Mutating a nanobody against Stage II sporulation E

The starting design is a nanobody (VHH) modelled against the bacterial protein Stage II sporulation E.

Target sequence: MYRMHCAEIWGGTRATNEDLSTRALTASLYSNASEGCKGGDIYYFSVCEADMLTRIAIADVVGHGPDVNRIGRWLYDALAAQVNSHEVGDVLARLNRQVVTECGLKAMTTAAVAGFCFADTQLYISYAGHPPLLLWRQDDQCWRPIELKARLEATNLPLGVMKGIPYDQEQIRLVSGDRLFLYTDGLIEAPDAQGQLFGEERLRAILGQVGNESLLHLKQAVLRAIHEHTGGILTHDDMTLIAIEIN

Starting nanobody: EVQLVESGGGLVQPGGSLRLSCAASGFTISNYLMGWFRQAPGQEREFVALISLSGGRADYSDSAKGRFTISRDNAKNTVYLQMNSLKPEDTGVYFCAALPIENNRVPRDWEFYWGQGTQVTVSS

Co-folded model of the target and the binder:
């Protein structure tokens, strides 16, 4: 298990199957590229200087791959610019400015940034067109998506679509043992032999079946279920998942 | 059948104005980001303007900002581009474009639906 240090930013675009920990949380991470797929997945963890705030960023570049490395670098820079800040919507706003300016719609990117602050027990979360994070509360033992409030104006759009998009932020109190599950669309868009997608309902069903088991077992169960669904053929897209437990 | 049909192009003198229209059929534009792109002879198609689903937010290229206004009328299934203070460098074929958006998300294999284009010529 990799133990992160104060002020460290860890991640990138490389294939990984690792467990990591901070003061605030424990995580089990899987990321791998699929043959013949478009775009790429980016993931980062950051720890503040006081080791109280852990931020998690996940992104899926839905355009062609030349821009993935630049977007990954820009996300790293956005996290580093205010390593102590729980204003996770600002990370997305900074990144959007660069993606719109340098790449535009060709490199449209979905992203989510979450931050858990151990000192105030608050989760801060913001999306840019990304699948909602799933939250498991120990007291009701059920997985539910974390949804932001609906807006009438264009907000929280994927990165690269429009300049000046506001990125709203929610704040949710978590307690020790609560869990988060972050993923890219490659998981739920995995097809079977008939072209039927794995889908969010199957994902939540698997997560519900493994309940209180270890984060590693949770990750393995999800990957096994997807592998069975596709018949062992993973050519549709990159897949990234992050299972998290609050310490 | 899904179609976008542009109209309103033509020949205009520098400093003049044109209003382009884009009528959609086969789908409703209410769930689409709508935009305008243009292509000058021998050049790549370039971004001009983009407008949000409700019409409450619009984005423009640097060359269009301050001179062009994109708008939409979802009830008429139509998008407009008002072009003022036209310059010879605005000459080209103008294409209407539609990008599907559902719950703030875009399909993984997204691509614009494109119209056939309307010619705009600004000559001194």
């Amino acid at each position: 298990m990799y133990r992160m240090h104060c002020a460290e930013i860890w991640g990138g675009t490389r294939a990984t199957n690792e467990d990591l920990s901070t003061r605030a949380l424990t995580a089990s991470l899987y990321s791998n590229a699929s043959e013949g797929c478009k775009g790429g997945d980016i993931y980062y963890f950051s720890v503040c200087e006081a080791d109280m705030l852990t931020r998690i960023a996940i992104a899926d570049v839905v355009g062609h791959g030349p821009d993935v490395n630049r977007i990954g670098r820009w996300l790293y820079d956005a996290l580093a610019a205010q390593v102590n800040s729980h204003e996770v919507g600002d990370v997305l706003a900074r990144l959007n400015r660069q993606v719109v300016t340098e790449c535009g719609l060709k490199a449209m990117t979905t992203a989510a940034v979450a931050g858990f602050c151990f000192a105030d027990t608050q989760l801060y979360i913001s999306y840019a067109g990304h699948p909602p994070l799933l939250l498991w509360r120990q007291d009701d033992q059920c997985w539910r998506p974390i949804e932001l409030k609906a807006r009438l104006e264009a907000t929280n759009l994927p990165l690269g679509v429009m300049k000046g998009i506001p990125y709203d932020q929610e704040q949710i109190r978590l307690v020790s043992g609560d869990r988060l599950f972050l993923y890219t669309d490659g998981l739920i868009e995995a097809p079977d032999a008939q072209g039927q997608l794995f889908g969010e309902e199957r994902l939540r069903a698997i997560l519900g079946q493994v309940g209180n088991e270890s984060l590693l077992h949770l990750k393995q169960a999800v990957l096994r279920a997807i592998h069975e669904h596709t018949g062992g053929i993973l050519t549709h897209d990159d897949m990234t998942l992050i299972a998290i437990e609050i310490n | 059948e899904v179609q976008l049909v542009e109209s309103g192009g033509g020949l205009v003198q520098p400093g003049g104005s044109l209003r382009l229209s884009c009528a959609a059929s086969g789908f409703t534009i209410s769930n689409y980001l709508m935009g305008w792109f243009r292509q000058a002879p021998g050049q790549e198609r370039e971004f001009v303007a983009l407008i949000s689903l409700s019409g409450g937010r619009a984005d423009y290229s640097d060359s269009a900002k301050g001179r062009f206004t994109i708008s939409r009328d979802n009830a008429k299934n139509t998008v407009y581009l008002q072009m003022n203070s036209l310059k010879p460098e605005d000459t080209g074929v103008y294409f209407c474009a539609a990008l599907p958006i559902e719950n703030n998300r875009v399909p993984r294999d997204w691509e614009f639906y494109w119209g056939q284009g309307t010619q705009v010529t600004v000559s001194s």

Numbering runs sequentially along each chain, not by an antibody scheme. All structures and effects here come from comparing predicted interfaces, and none is measured.

The nanobody sits mostly on target loops. In CDR2, L50, R57 and D59 lie along target V161, M162 and K163, and framework D62 forms a salt bridge with that lysine. In CDR3, V106, W110 and F112 cover a hydrophobic patch made of target V62, L105 and M108, while R105 pairs with target D185 and R108 with target E189 and D237. Each candidate is made from, and compared with, the best design so far, called the incumbent.

1. G56->I, in CDR2, is favored by the calculation. Glycine only grazes target E153, whereas isoleucine has a side chain to rest against it, which plausibly explains the gain. Elsewhere, binder L50 picks up target M162 and binder V106 picks up target P158, though binder R105 loses its salt bridge to target D185. The mutation is kept.

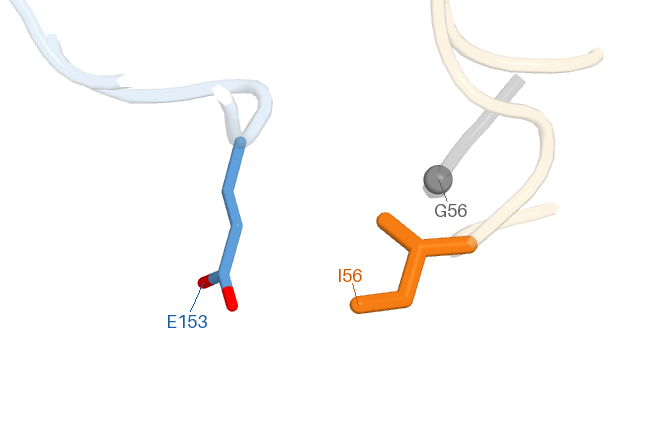
G56->I beside target E153, with the old residue in gray, the new one in orange and the target in blue. Here and below, any dashes link polar atoms that lie close in one sampled model; some don't hold up in repeat predictions, and the text doesn't count them.

2. I51->L, also in CDR2, is predicted to destabilize the complex. Both isomers make only glancing contact with target M162, so the contacts do not explain the difference. I51 stays.

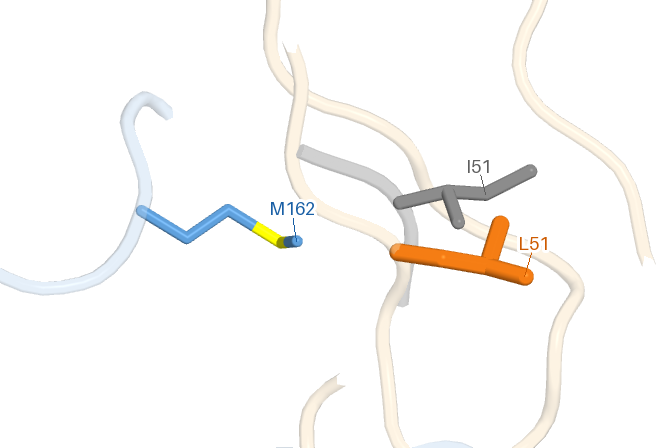
I51->L next to target M162.

3. I56->S/R57->K/N104->G/W110->Y, spanning CDR2 and CDR3, is strongly disfavored. In the incumbent, I56 touches target E153, R57 lies against target M162 and P166 and hydrogen bonds to the G164 backbone, and W110 covers target M108. Binder N104 makes only light contact. The candidate cannot be placed reliably, so there are no new contacts to read and no single mutation to blame.

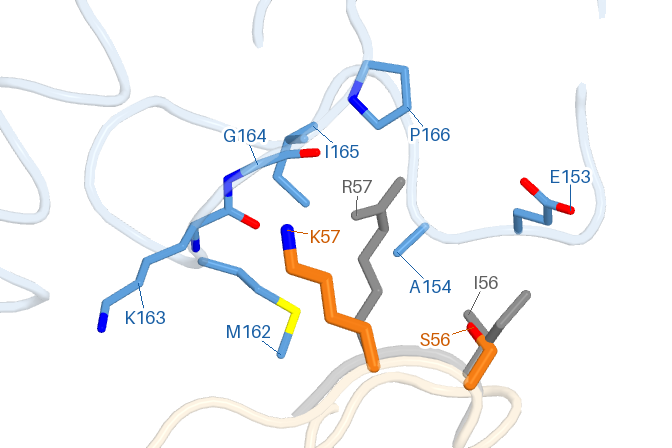
R57->K and I56->S, laid onto the incumbent's pose, near target E153, M162, G164 and P166.

4. D59->E lengthens a CDR2 acid by one methylene and is disfavored by the calculation. Glutamate keeps the packing and backbone hydrogen bond with target K163 but lets go of target M162, and binder I56 comes off target E153. A new salt bridge from binder R105 to target E200 does not compensate. The shorter aspartate seems to fit this loop better and is retained.

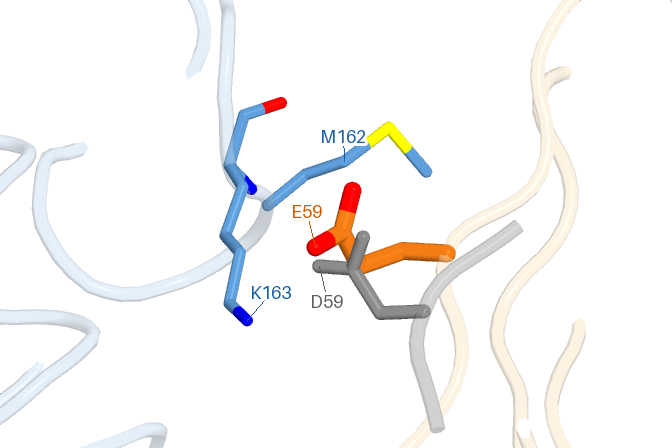
D59->E with target M162 and K163.

5. L53->Y, in CDR2, is predicted to stabilize the complex greatly. Leucine has no consistent partner, while tyrosine lies against target E153 and A154. Packing also spreads, with binder L33 reaching target L157 and binder I101 reaching target M108 and P158. The ring probably spans a gap that leucine cannot, helping the neighboring loops settle. This candidate becomes the incumbent.

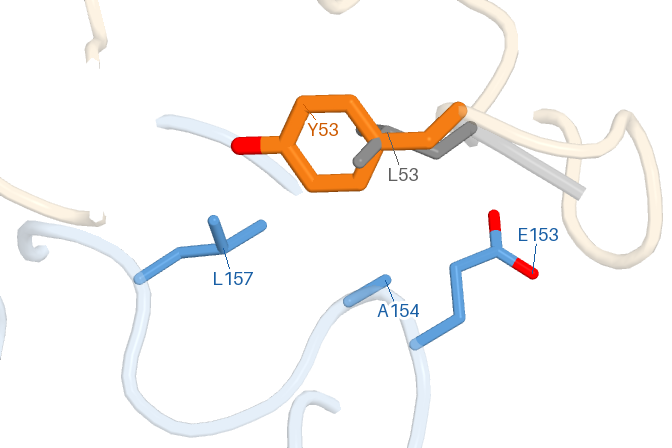
L53->Y with target E153, A154 and L157.

6. With L50->E, at the start of CDR2, the calculation predicts a large destabilization. Leucine sits against target V161 and M162, and the glutamate version finds no dependable binding position. The likely cause is the cost of stripping water from a carboxylate to press it against nonpolar side chains. L50 remains.

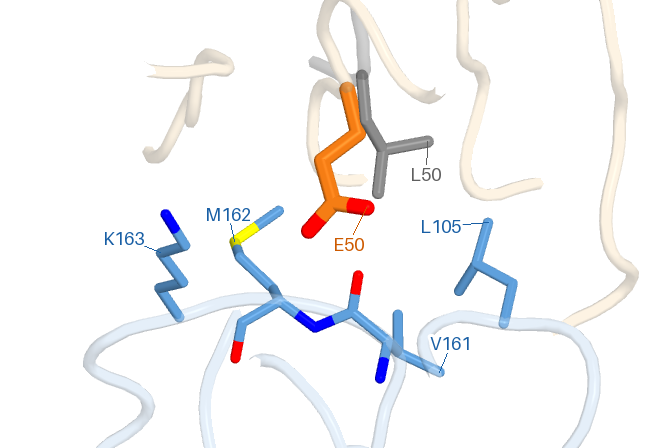
L50->E among target L105, V161, M162 and K163.

7. Y53->L/S54->D/N104->G/W110->F is heavily disfavored, and its placement is too uncertain to yield contacts. In the incumbent, Y53 packs against target E153 and A154, S54 hydrogen bonds to target E153, N104 bonds to the target T155 backbone, and W110 covers target V62 and M108. Undoing the tyrosine and putting an acid beside target E153 are both plausible costs, but this candidate cannot separate them from the CDR3 changes.

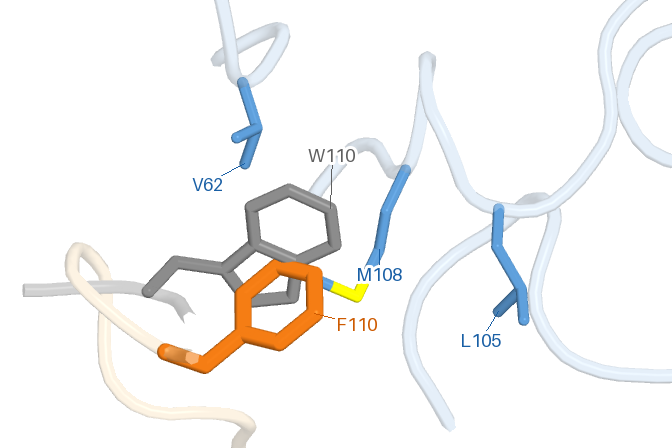
W110->F with target V62, L105 and M108.

8. R105->V, in CDR3, is predicted to destabilize the complex severely. In this incumbent the arginine runs along target P131 and forms salt bridges with target D185 and E200. Valine merely brushes target G129. A short, uncharged side chain apparently can neither fill this space nor complement its acids, so the arginine stays.

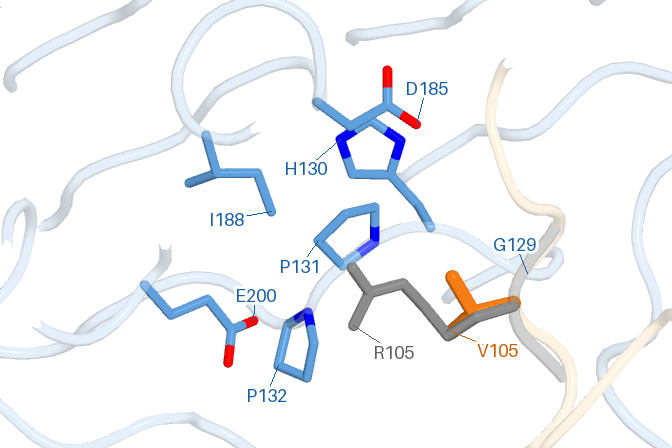
R105->V with target G129, P131, D185 and E200.

9. R57->K, on its own in CDR2, is disfavored. Lysine preserves the charge and the contact with target M162, but its hydrogen bond goes to the backbone of target K163 instead of G164. This suggests that arginine's reach or its broad guanidinium group matters beyond charge alone. The incumbent stands.

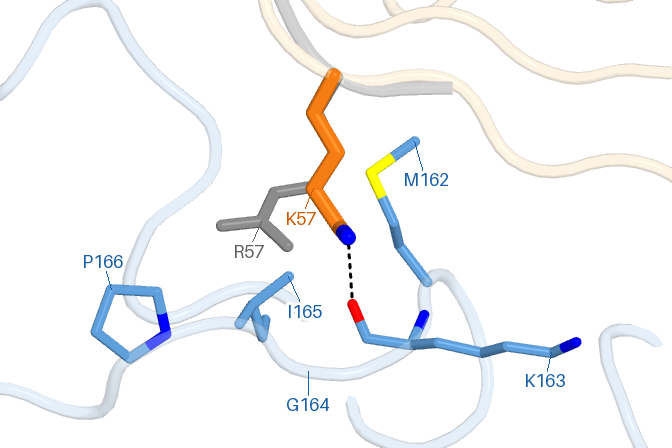
R57->K alongside the target stretch from M162 to P166.

10. S52->D/Y53->H/V106->L/P107->A, split between CDR2 and CDR3, is favored by the calculation. Binder position 52 trades a hydrogen bond to target E153 and packing on M162 for packing and a backbone hydrogen bond at target A154. H53 keeps a ring on target A154 and bonds to the target L152 backbone. Binder S54 and I56 now touch L152 too, although S54 gives up its hydrogen bonds to target E153. In CDR3, L106 holds target V62 and M108 while exchanging P158 for T110, A107 makes no lasting contact, and R105 leaves target P131. The gain belongs to the set, and all four mutations carry forward.

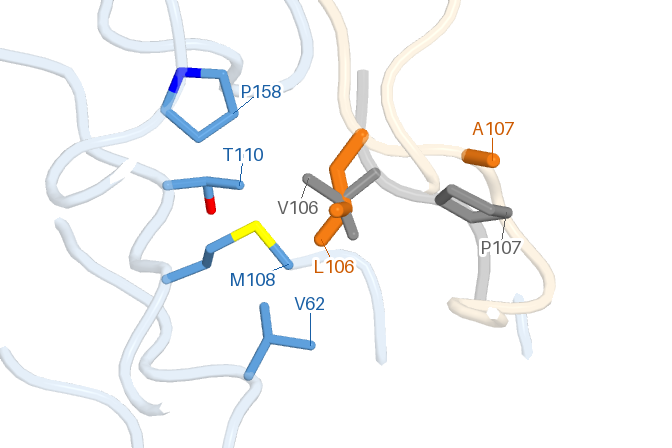
V106->L and P107->A with target V62, M108, T110 and P158.

11. H53->L, in CDR2, is predicted to destabilize the complex sharply. Histidine's hydrogen bond to target L152 and its packing on A154 disappear, and leucine finds no replacement. Binder D52 also loses its bond to target A154, and binder L33 and S54 come off target L157 and L152, respectively. As in candidate 5, a polar ring here appears to hold its neighbors in place. H53 is retained.

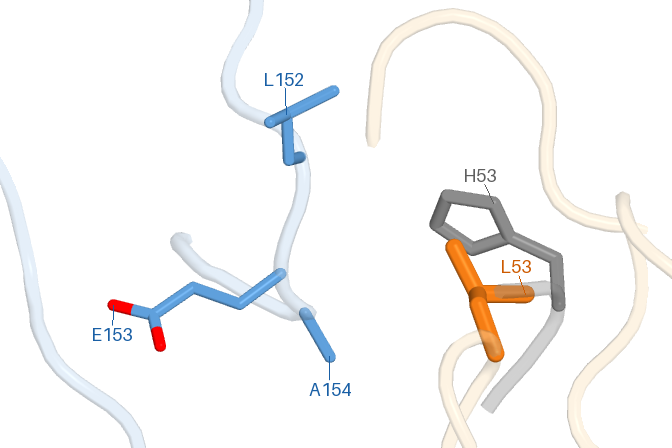
H53->L beside target L152, E153 and A154.

12. D52->S/H53->L/A58->T/L106->V is strongly disfavored. Binder positions 52 and 53 lose their hold on target A154 and L152, and position 58 has no steady partner either way. Valine at 106 touches target P158 in place of V62, M108 and T110. Since H53->L is already very costly alone, little can be concluded about the other mutations.

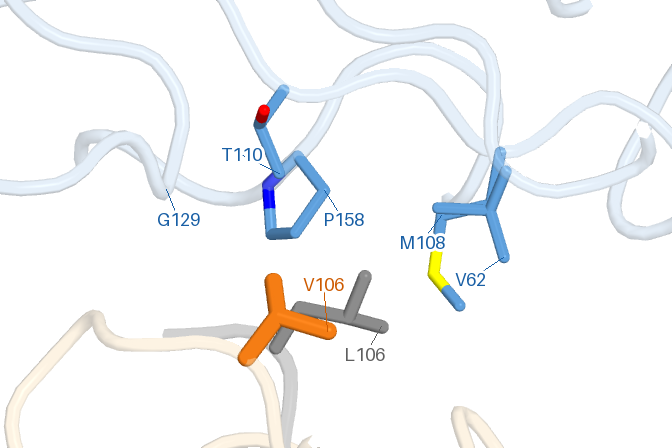
L106->V with target V62, M108, T110 and P158.

13. For D52->S/I56->G/R57->Y/P100->Y, the prediction is a much less stable complex. S52 still touches target A154 but lacks the hydrogen bond, and G56 gives up the packing on target L152 and E153. The incumbent's R57 forms a salt bridge with target E153 and bonds to the A154 backbone, whereas tyrosine lies on target M162 and I165. In CDR3, Y100 loses proline's contact with target M108. A loosened grip on target residues 152 to 154 is a reasonable reading of the combined loss.

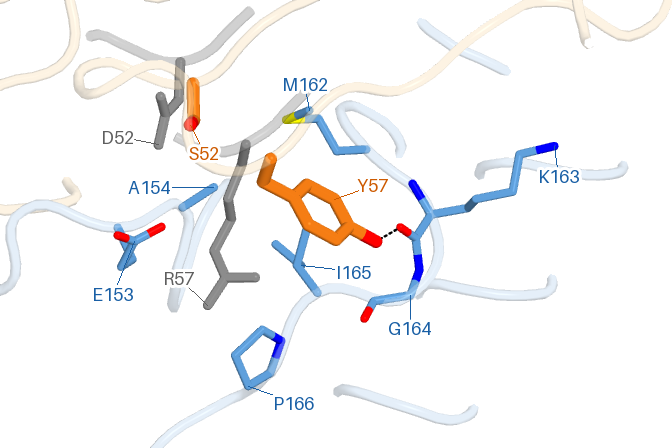
R57->Y and D52->S with target E153, A154, M162 and I165.

14. S54->R/R57->N/D59->L/F112->M is disfavored by a wide margin, and the nanobody shifts on the target. R54 loses serine's contact with target L152, which N57 now touches in place of arginine's salt bridge and hydrogen bond. L59 rests on target A154 and M162 without aspartate's bond to the K163 backbone. In CDR3, position 112 moves from target M108 to target L105. The new packing seems a poor exchange for the polar contacts, though the shift blurs individual effects.

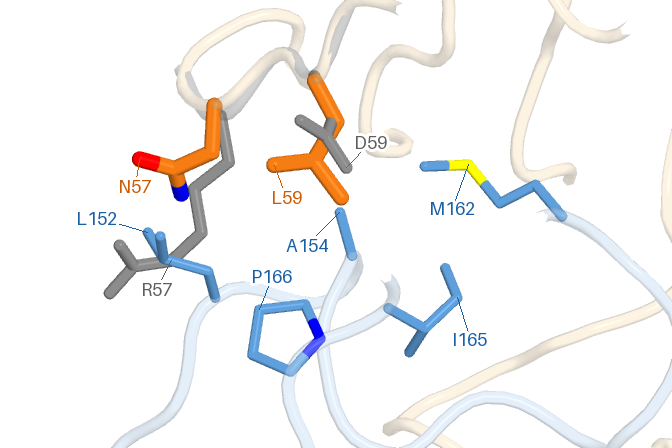
R57->N and D59->L with target L152, A154 and M162, the old binder laid onto the new pose.

15. I56->G/P100->R/N104->K/W110->Y is predicted to destabilize the complex substantially, again with a shifted pose. G56 loses target L152 and E153, R100 loses target M108, and K104 only skims target G129 where asparagine rests on target L157. Y110 sits on target M108, G129 and P158 instead of V62 and G63. Binder D52 and H53 also leave target A154, so the damage looks distributed. None of these mutations is kept.

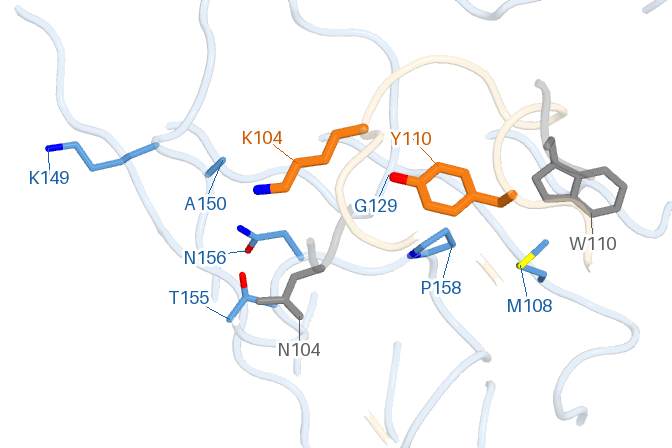
N104->K and W110->Y with target M108, G129 and P158, the old binder laid onto the new pose.

16. D52->N/N104->P/R108->Y/W110->S is strongly disfavored by the calculation, which gives no trustworthy arrangement of the complex. In the incumbent, D52 bonds to target A154, N104 touches target L157, R108 lies along target E189 and L197, and W110 covers target V62 and G63. Serine removes much nonpolar surface and proline restricts the loop's backbone, but either explanation is conjecture when the mutations arrive together.

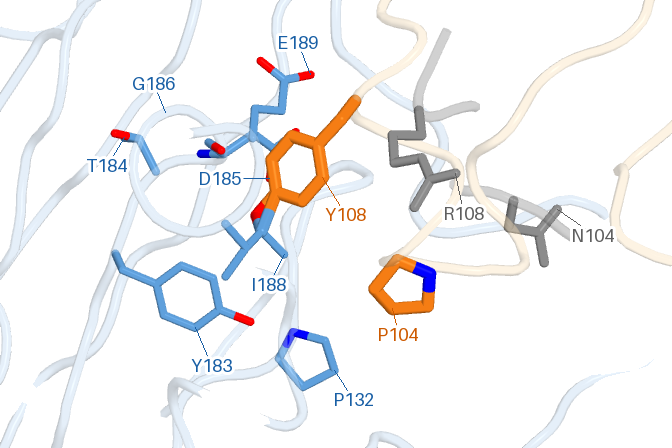
R108->Y and N104->P with target P132, D185, I188 and E189.

The best design overall is candidate 10, which the calculation strongly favors over the start. It differs from the starting nanobody by S52->D/L53->H/G56->I/V106->L/P107->A, and its interface is predicted with confidence.

Final nanobody: EVQLVESGGGLVQPGGSLRLSCAASGFTISNYLMGWFRQAPGQEREFVALIDHSGIRADYSDSAKGRFTISRDNAKNTVYLQMNSLKPEDTGVYFCAALPIENNRLARDWEFYWGQGTQVTVSS

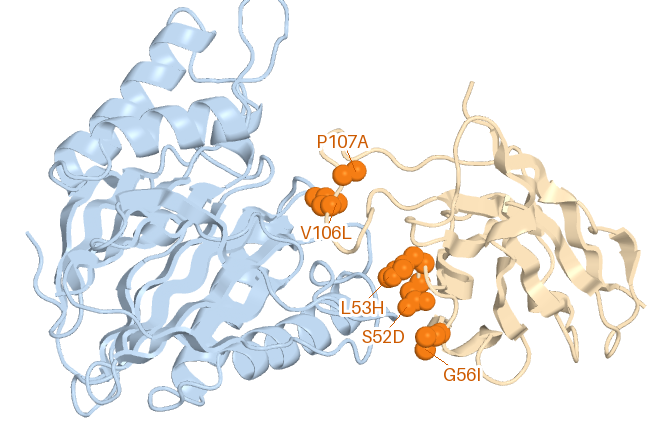
The final complex, with the target in pale blue, the binder in pale orange and side chains that differ from the start as orange spheres.

Against this target, the predictions favor a CDR2 that engages two loop stretches at once. Facing target L152 to A154, the clearest preference is a polar aromatic ring at binder position 53, where tyrosine and histidine each far outdo leucine. Isoleucine is preferred to glycine at 56, and arginine to lysine at 57. D52 adds a backbone hydrogen bond, though it is supported only as part of a set. Facing target V161 to K163, the predictions favor hydrophobic leucine at 50 and the short acid aspartate at 59.

In CDR3, they favor a long, positive arginine over valine at 105, although its salt bridges vary between models and are absent from the final one. The favored design also covers target V62, M108 and P158 with the nonpolar binder residues P100, I101, L106, W110 and F112, none of which is tested alone. The changes to avoid most, by these predictions, are an acid at 50, leucine at 53 and a short hydrophobic residue at 105. Even conservative swaps at 51, 57 and 59 carry a predicted cost.